An arginine sits on a strand of the target, a winged helix-turn-helix domain-containing protein from Legionella, offering a positive charge at a site that also holds tyrosines, aliphatic side chains and acids. The binder is a nanobody, and both chains are numbered sequentially. All structures and outcomes here are computed, with none confirmed by experiment.

Target: MKKKNSPDSLGNPPKNSQGYSNLKPNQRARILKAFKINPRLSTFTLRKMGIVSPAPRIGELREFHEIDTEWTDEADENGVMHHIALYVYYGKKSDLEGN

Starting binder: EVQLVESGGGLVQAGGSLRLSCAASGFTFSSDPIYWYRQAPGKEREWVAAIRPNGRTNYADSVKGRFTISRDNSKNTVYLQMNSLKPEDTAVYYCNVFRKISPSRTTDYWGQGTQVTVSS

The two are predicted to dock like this:
């Protein structure tokens, strides 16, 4: 099997299947930029930013970043209250084995 | 009636040091994570450092190795020790406390800020 997306053929990122503006790396970058401004972002806030599936993106970011999930009540655009995830950013992971 | 008051800002020459304090009244923050943020004129607010209740600390890359966040629960106060200051550290510094009030309710509090100016 061959056929992997070659970077030199289209100049696209090395990710296998896409060249679209809403690629997962771009979504992760938008989330990180937002966290640097506001350390707490709810599922609703992330969806308003175009992050359709926030939980998987947060899970990916947790590989290198410290992000907790808290639960909070927040009204949607119609005033209906929901019990939703609130993601709390603490920064890049530090080396805890460090003395 | 919950209040956060930052202090310790001022004018300092590049290479110098300052220690900021954030004192809380109206609650005790031994069980809450605490952050320092800063905002330079004309720029977006940016995260600087965080300390969790268990003592774990995290820093922005731009300040790592130069700034140290700490807390003194007996004084209900968080500190930011800033060493090797650079002109690009000039900003208003804010402390922020994120509180979980109940399993389904959270809130946060911001201080008024303290100005740090680093002359070249």
């Amino acid at each position: 099997m061959k056929k992997k997306n070659s970077p030199d053929s289209l100049g696209n990122p090395p990710k296998n299947s896409q060249g679209y503006s809403n690629l997962k790396p771009n979504q992760r970058a938008r989330i990180l930029k937002a966290f640097k401004i506001n350390p707490r972002l709810s599922t609703f806030t992330l969806r308003k930013m175009g992050i359709v599936s926030p939980a998987p993106r947060i899970g990916e970011l947790r590989e290198f970043h410290e992000i907790d999930t808290e639960w909070t009540d927040e009204a949607d655009e119609n005033g209906v209250m929901h019990h939703i995830a609130l993601y709390v950013y603490y920064g890049k992971k530090s080396d805890l084995e460090g003395n | 009636e919950v209040q956060l008051v930052e202090s310790g800002g001022g004018l300092v020459q590049a290479g110098g040091s300052l220690r900021l304090s954030c004192a809380a009244s109206g609650f005790t923050f031994s069980s809450d994570p605490i952050y320092w943020y800063r905002q330079a004129p004309g720029k977006e607010r940016e995260w600087v450092a965080a300390i969790r209740p268990n003592g774990r600390t995290n820093y922005a890359d731009s300040v790592k190795g130069r700034f140290t966040i700490s807390r003194d629960n007996s004084k209900n106060t968080v500190y930011l020790q800033m060493n090797s200051l650079k002109p690009e550290d000039t900003a208003v510094y804010y402390c922020n406390v994120f509180r979980k009030i109940s399993p389904s309710r959270t809130t946060d509090y911001w201080g008024q800020g303290t100005q740090v100016t680093v002359s070249s």

Every substitution is made in the binder, on the current lead, which is initially the starting design.

The first mutant combines Arg56Asp, Thr57Ile, Phe98Tyr and Asp108Asn. Arg56 and Asp108 form salt bridges with target Glu66 and Arg40, respectively, Phe98 rests on target Arg40, Glu70, Leu86 and Val88, and Thr57 has no regular partner. Against the current lead, the mutant is predicted to bind more weakly. No reliable pose emerges, plausibly because both charge pairs are removed.

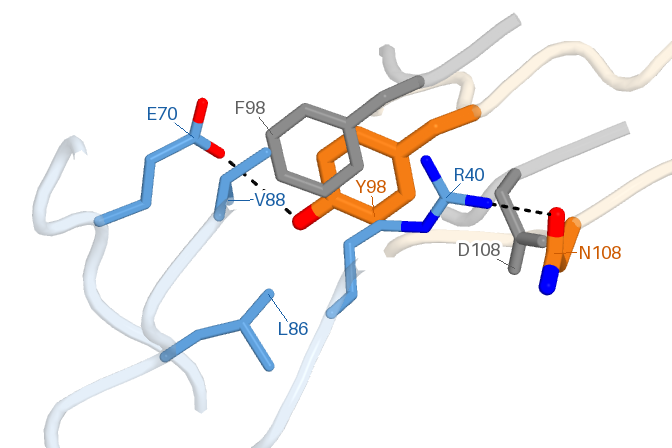
Phe98Tyr and Asp108Asn near target Arg40, Glu70, Leu86 and Val88, with old side chains gray, new ones orange and target residues blue. The close-ups each come from a single predicted structure, whose polar contacts are dashed; the discussion ignores those that don't recur across predictions.

Tyr35Met replaces a ring that touches target Pro39 and Tyr90 and hydrogen-bonds to the Tyr89 backbone. Were the binder to adopt it, the predicted result would be essentially unchanged binding. Methionine still meets Tyr90, and a new bond from binder Asn58 to that residue's backbone may compensate for the lost contacts.

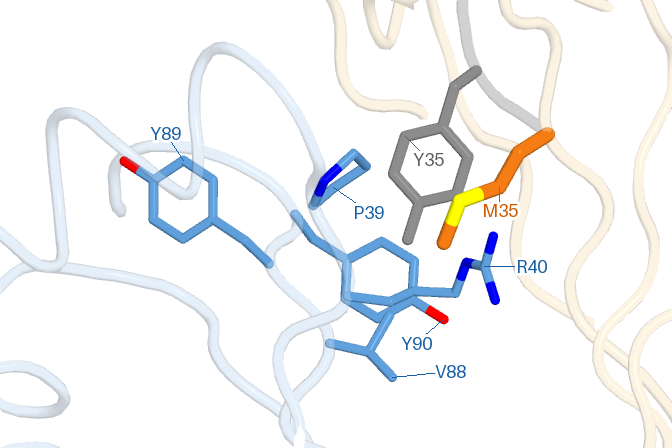
Tyr35Met beside target Pro39, Tyr89 and Tyr90.

Pro33Arg, Arg52Ser, Arg56Leu and Phe98Tyr come together. Pro33 and Arg52 lie against target Tyr90, both arginines pair with Glu66, and Phe98 covers the Leu86 and Val88 patch. The set is expected to lower affinity. Its placement is uncertain, though depriving Glu66 of its positive partners is a likely cost.

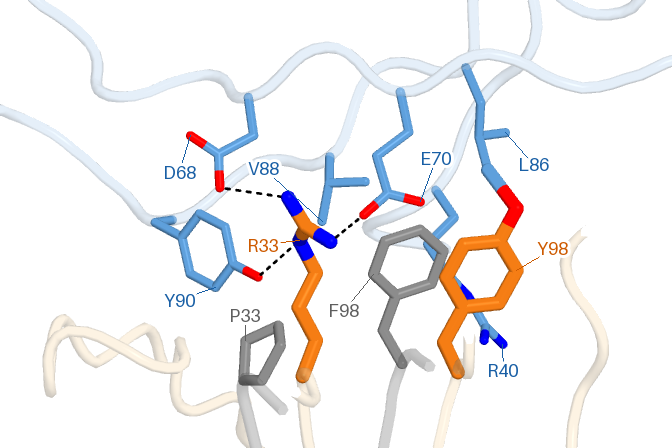
Phe98Tyr and Pro33Arg with target Arg40, Leu86, Val88 and Tyr90.

Pro103Leu alters a residue of the CDR3 loop that grazes target Trp71 and His83. It appears inconsequential for predicted binding. Leucine only brushes target Asp73, probably burying too little surface to matter.

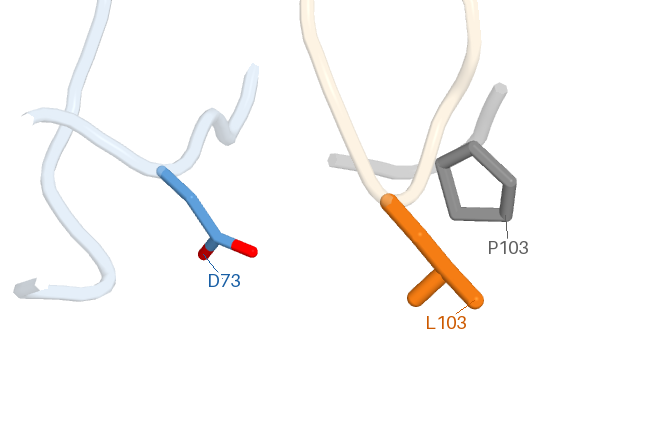
Pro103Leu near target Asp73, with the old binder overlaid on the new pose.

Thr57Phe, Phe98Trp, Thr106Leu and Asp108Gly change the unengaged Thr57, the ring over target Leu86, a threonine skimming target Trp71, Thr72 and Leu86, and the acid paired with Arg40. For this mutant, computed binding is lower. Without a dependable pose, crowding by tryptophan and the missing salt bridge remain only candidate causes.

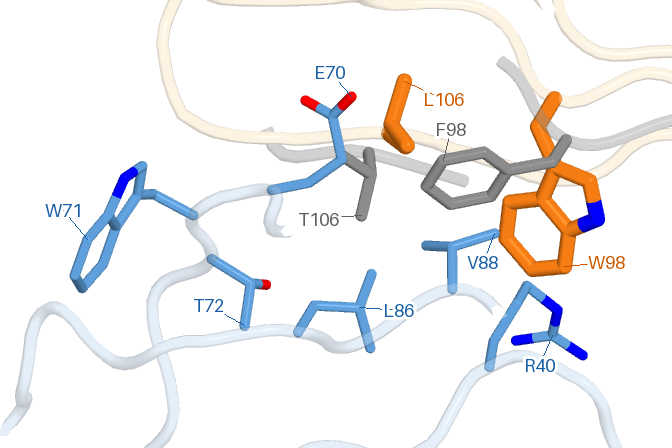
Phe98Trp and Thr106Leu with target Arg40, Trp71, Thr72 and Leu86.

The next mutant carries Arg56Trp, Asn96Val, Pro103Ile and Ser104Phe. Arg56 pairs with target Glu66, Asn96 hydrogen-bonds to target Arg40, Pro103 is peripheral, and Ser104 bonds backbone to backbone with target Asp73. Compared with the current lead, it is modelled as binding more weakly. Its contacts are unresolved, but hydrophobic side chains presumably serve Glu66 and Arg40 poorly.

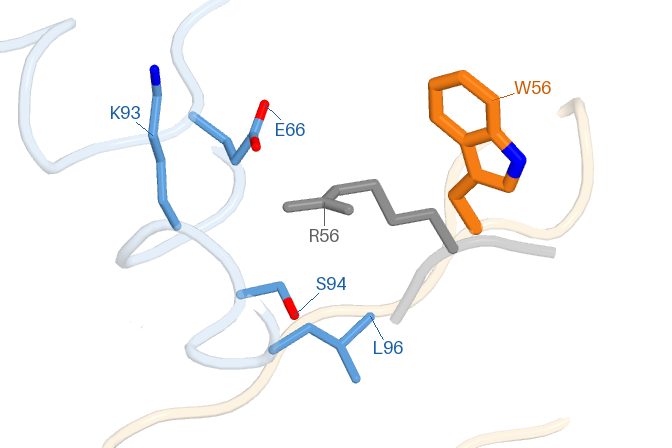
Arg56Trp near target Glu66, Lys93 and Leu96.

Tyr35His and Thr57Ser change the tyrosine bonded to target Tyr89 and the idle threonine. Adopting both would leave predicted binding about the same. Histidine loses that bond but still touches target Pro39 and Tyr90, while serine grazes Leu96. Binder Ala50 and Asn58 add contacts with Tyr90, again suggesting that the tyrosine's hydrogen bond is replaceable.

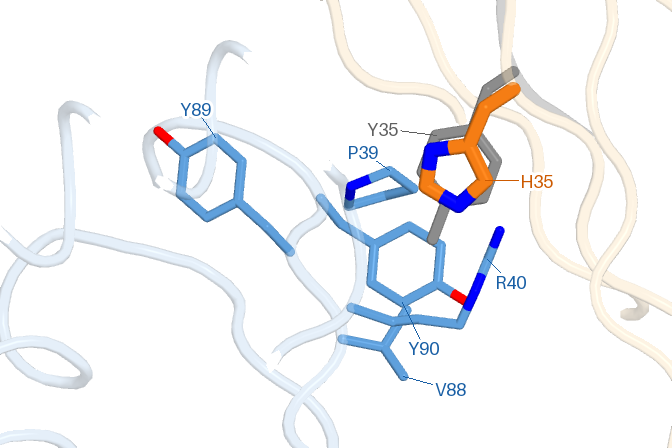
Tyr35His beside target Pro39, Tyr89 and Tyr90.

Pro33Leu, Lys100Tyr, Ser104Tyr and Asp108Glu affect residues that meet target Tyr90, Glu70, Asp73 and Arg40, respectively. Together they are expected to reduce affinity. The complex cannot be placed reliably. Tyrosine cannot reproduce the lysine's salt bridge, and glutamate may be too long for the pairing with Arg40, but neither effect is isolated.

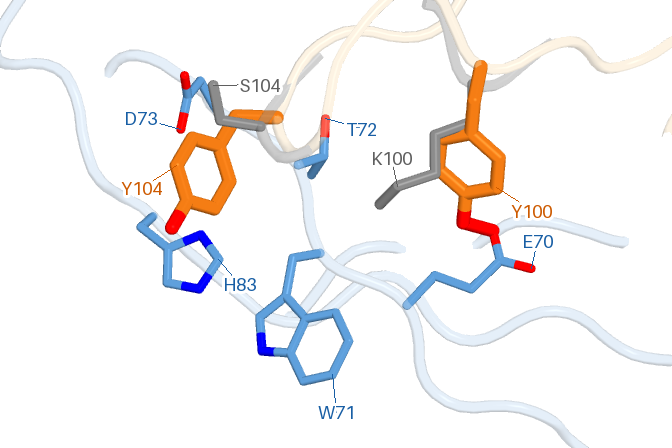
Ser104Tyr and Lys100Tyr with target Glu70, Asp73 and His83.

Arg56Ile, Asn58Arg, Phe98Asn and Arg105His span CDR2 and CDR3. Arg56 and Asn58 engage target Glu66, Asn58 also meets Tyr90 and the Lys92 backbone, Phe98 covers the aliphatic patch, and Arg105 brushes target Thr72. The combination appears severely detrimental to predicted binding. No trustworthy pose results; losing a salt bridge and hydrophobic cover together may be responsible.

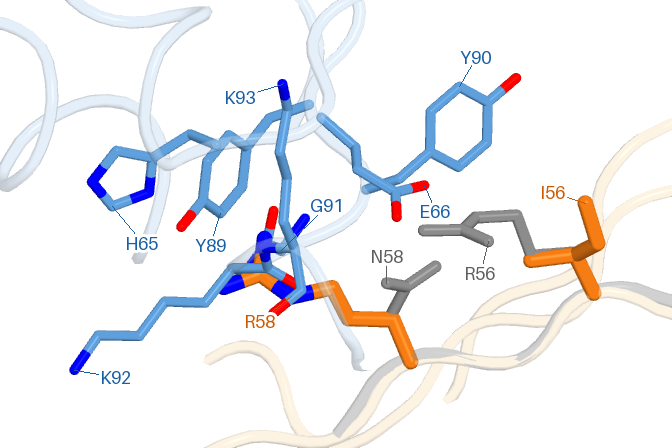
Asn58Arg and Arg56Ile near target Glu66, Tyr90 and Lys92, with the mutant overlaid on the earlier pose.

Asn58Phe and Arg105Tyr put rings in place of the asparagine bonded to target Glu66 and Lys92 and the arginine near Thr72. For this pair, computed binding holds steady. Phenylalanine lies against target Glu66 and Tyr90, while tyrosine stays marginal. Packing may offset the lost hydrogen bonds, which include that from binder Arg45 to target Ile37.

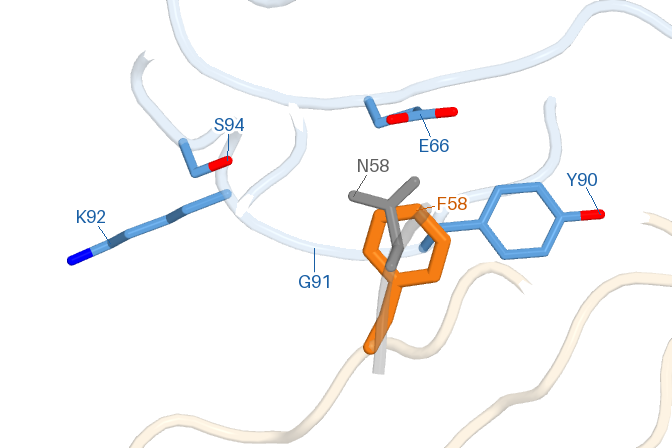
Asn58Phe with target Glu66, Tyr90 and Lys92.

Ser104Gly removes the side chain from a residue whose backbone bonds to target Asp73. Against the current lead, the mutant is predicted to bind more tightly, and it is carried forward. Glycine keeps that bond and adds one to target Thr72, perhaps because its flexibility lets the loop settle. Binder Tyr37 and Trp47 also gain packing against target Ile37 and Lys36, respectively.

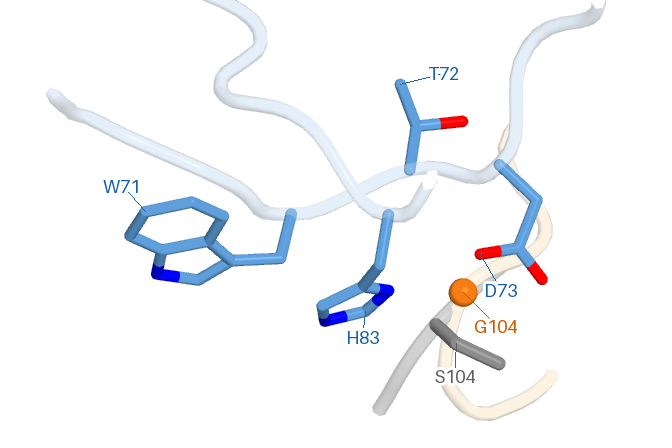
Ser104Gly beside target Trp71, Thr72 and Asp73.

Tyr35Trp, Arg52Phe, Arg56Leu and Asp108Gln enlarge the ring beside target Pro39 and neutralize the residues paired with Glu66 and Arg40. Were the binder to take these on, the predicted result would be a large loss of binding. The pose is indeterminate, and removing salt bridges in separate parts of the site is a plausible cause.

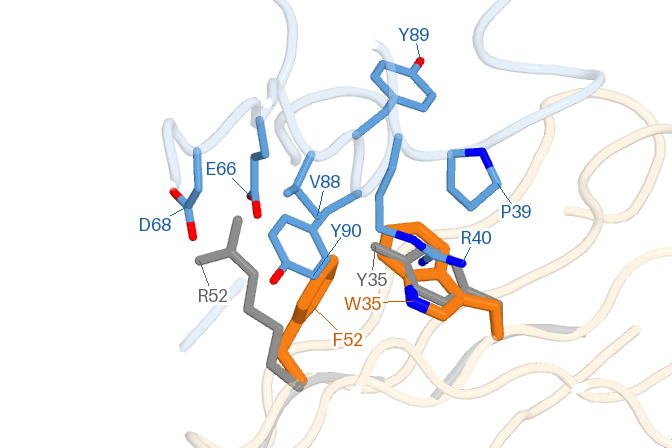
Tyr35Trp and Arg52Phe near target Pro39, Glu66 and Tyr90, with the mutant overlaid on the earlier pose.

Asn58Arg and Gly104Arg replace the asparagine touching target Tyr90 and Lys92 and the glycine bonded to Thr72 and Asp73. The pair is expected to raise affinity, and this mutant becomes the current lead. The binder shifts: Arg58 lies along target Tyr89 and Tyr90 and bonds to the Phe35 backbone, while the backbone of Arg104 bonds to target His83. Binder Pro33 and Tyr35 draw away from Tyr90, and Tyr35 and Tyr37 engage target Arg40. The gain may reflect this whole rearrangement, so neither substitution earns sole credit.

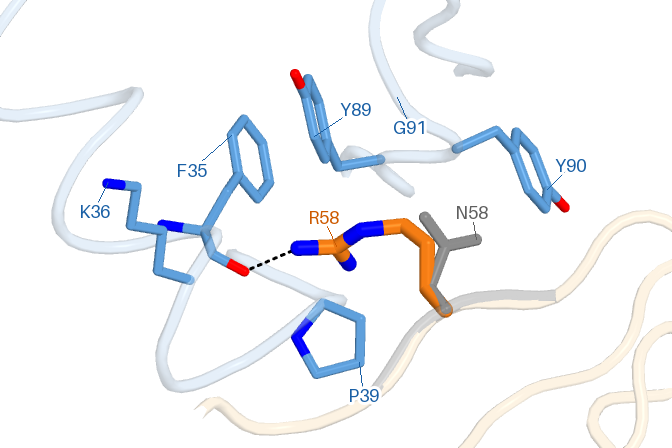
Asn58Arg with target Phe35, Tyr89 and Tyr90, with the old binder overlaid on the new pose.

Arg105His and Thr106Val follow. Arg105 now pairs with target Asp73, and Thr106 hydrogen-bonds to target Glu70 and the Trp71 backbone. The change appears strongly detrimental to modelled binding. Histidine only grazes target Thr72, valine meets Thr72 and Leu86, and binder Tyr35 returns from Arg40 to Tyr90. In this background, the polar side chains may help hold the shifted pose.

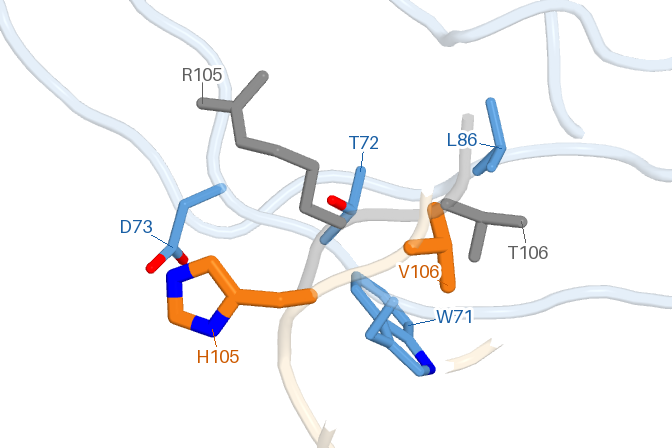
Thr106Val and Arg105His near target Thr72, Asp73 and Leu86, with the old binder overlaid on the new pose.

Arg99Tyr changes a CDR3 residue with no persistent target contact. For this mutant, predicted binding is much lower. Tyrosine finds no partner either, yet the pose moves, binder Pro33 regains target Tyr90, and Thr106 loses its bond to target Glu70. Direct contacts at position 99 do not explain the result.

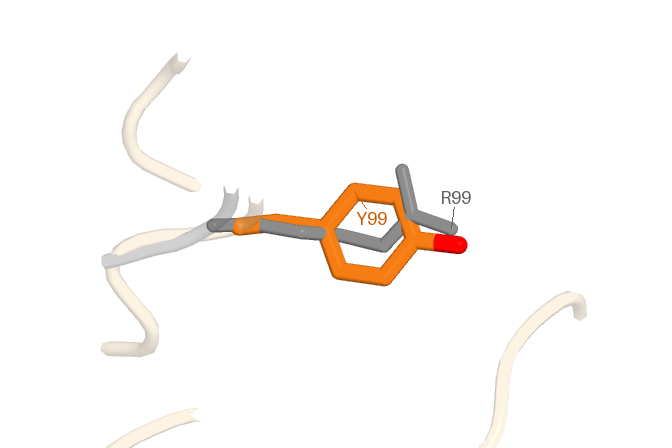
Arg99Tyr, with the old binder overlaid on the new pose and no target residue close enough to draw.

Phe98Leu, Arg105His and Thr106Val alter the ring on the aliphatic patch and the partners of target Asp73 and Glu70. Relative to the current lead, this mutant is predicted to bind more tightly, and all three substitutions are kept. Leucine touches target Arg40 and Leu86, histidine meets His83, and valine rests on Glu70 while its backbone bonds to Trp71 and Thr72. Binder Arg56 loses its salt bridge. Since the other two substitutions fare badly without it, Phe98Leu makes the difference here, perhaps by giving the loop room to lie along the target strand.

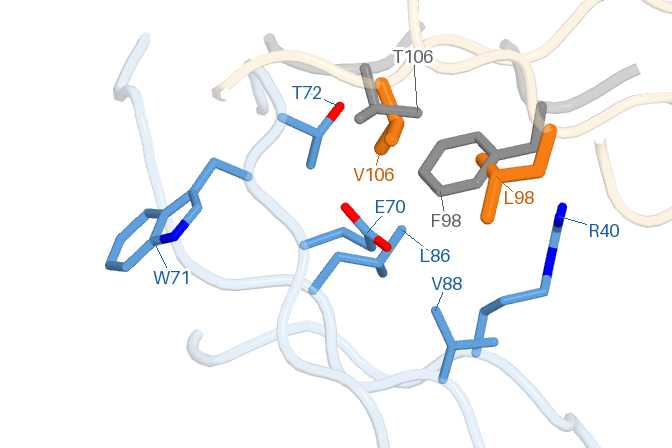
Phe98Leu and Thr106Val with target Arg40, Glu70, Trp71 and Leu86.

Tyr35Phe and Asp108Ile change the ring against target Pro39 and Arg40 and the acid paired with Arg40. Adopting them would bring a predicted loss of binding. Phenylalanine keeps its contacts and adds target Val88, whereas isoleucine scarcely reaches Arg40 and Leu86. The broken charge pair is the likelier cause, even though binder Arg52 and Arg56 gain salt bridges to target Asp68 and Glu66.

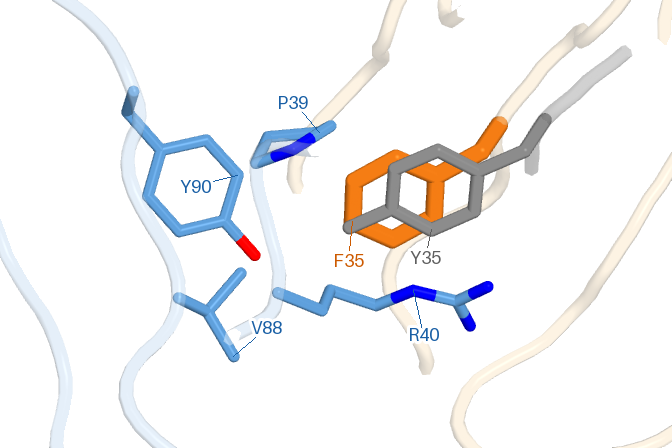
Tyr35Phe beside target Pro39, Arg40 and Val88.

Phe29Val, Pro33Val, Arg99Tyr and Arg104Gly are made together. Phe29 and Arg99 lack regular partners, Pro33 skims target Tyr90, and the Arg104 backbone bonds to target His83. The set is expected to raise affinity and is retained. Val33 packs against Tyr90 and Gly104 pairs with the backbone of target Trp71, either of which may help. Val29 and Tyr99 make no lasting contact, and the acceptance of Tyr99 suggests that its earlier cost depends on context.

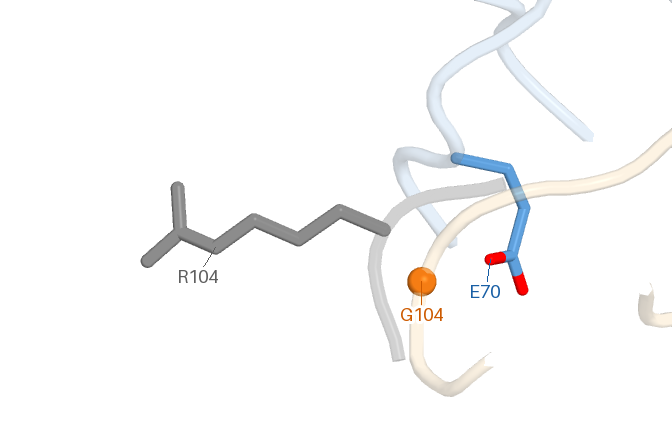
Arg104Gly near target Glu70.

This mutant is the best design overall, with predicted binding far better than at the start. It carries Phe29Val, Pro33Val, Asn58Arg, Phe98Leu, Arg99Tyr, Ser104Gly, Arg105His and Thr106Val.

Final binder: EVQLVESGGGLVQAGGSLRLSCAASGFTVSSDVIYWYRQAPGKEREWVAAIRPNGRTRYADSVKGRFTISRDNSKNTVYLQMNSLKPEDTAVYYCNVLYKISPGHVTDYWGQGTQVTVSS

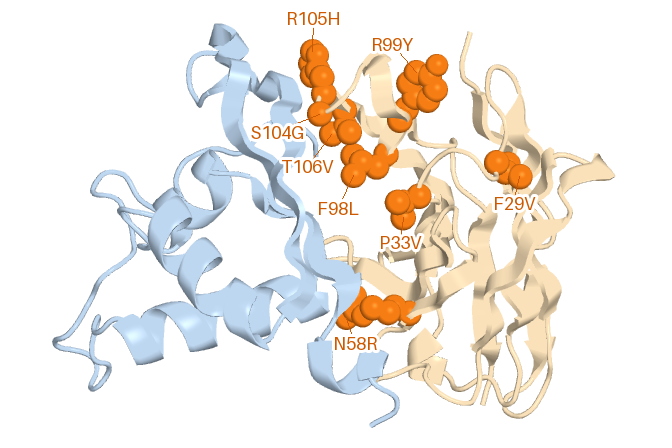
The final complex, with the target pale blue, the binder pale orange and side chains that differ from the start as orange spheres.

The predictions favor a binder that surrounds target Arg40, with aspartate at 108 for the salt bridge, Asn96 and Tyr37 for hydrogen bonds, and Tyr35 for packing. Around target Tyr90 they favor valine at 33 and arginines at 52 and 58, whose long side chains can lie against a ring, with Arg52 also pairing with target Glu66. From the framework, Trp47 holds target Ile37 and Pro39, and Asp61 pairs with target Lys36. In CDR3, the preferred combination is leucine at 98 on target Leu86 and Val88, histidine at 105 bonded to Asp73, and glycine at 104 and valine at 106 pairing their backbones with that of Trp71.

The predictions disfavor every mutant that replaces Asp108, Arg52 or Arg56, or puts a larger or polar residue at 98, although none of these changes is tested alone. They also caution against moving CDR3 substitutions piecemeal, since the residues favored at 99, 105 and 106 are predicted to weaken binding sharply in another background.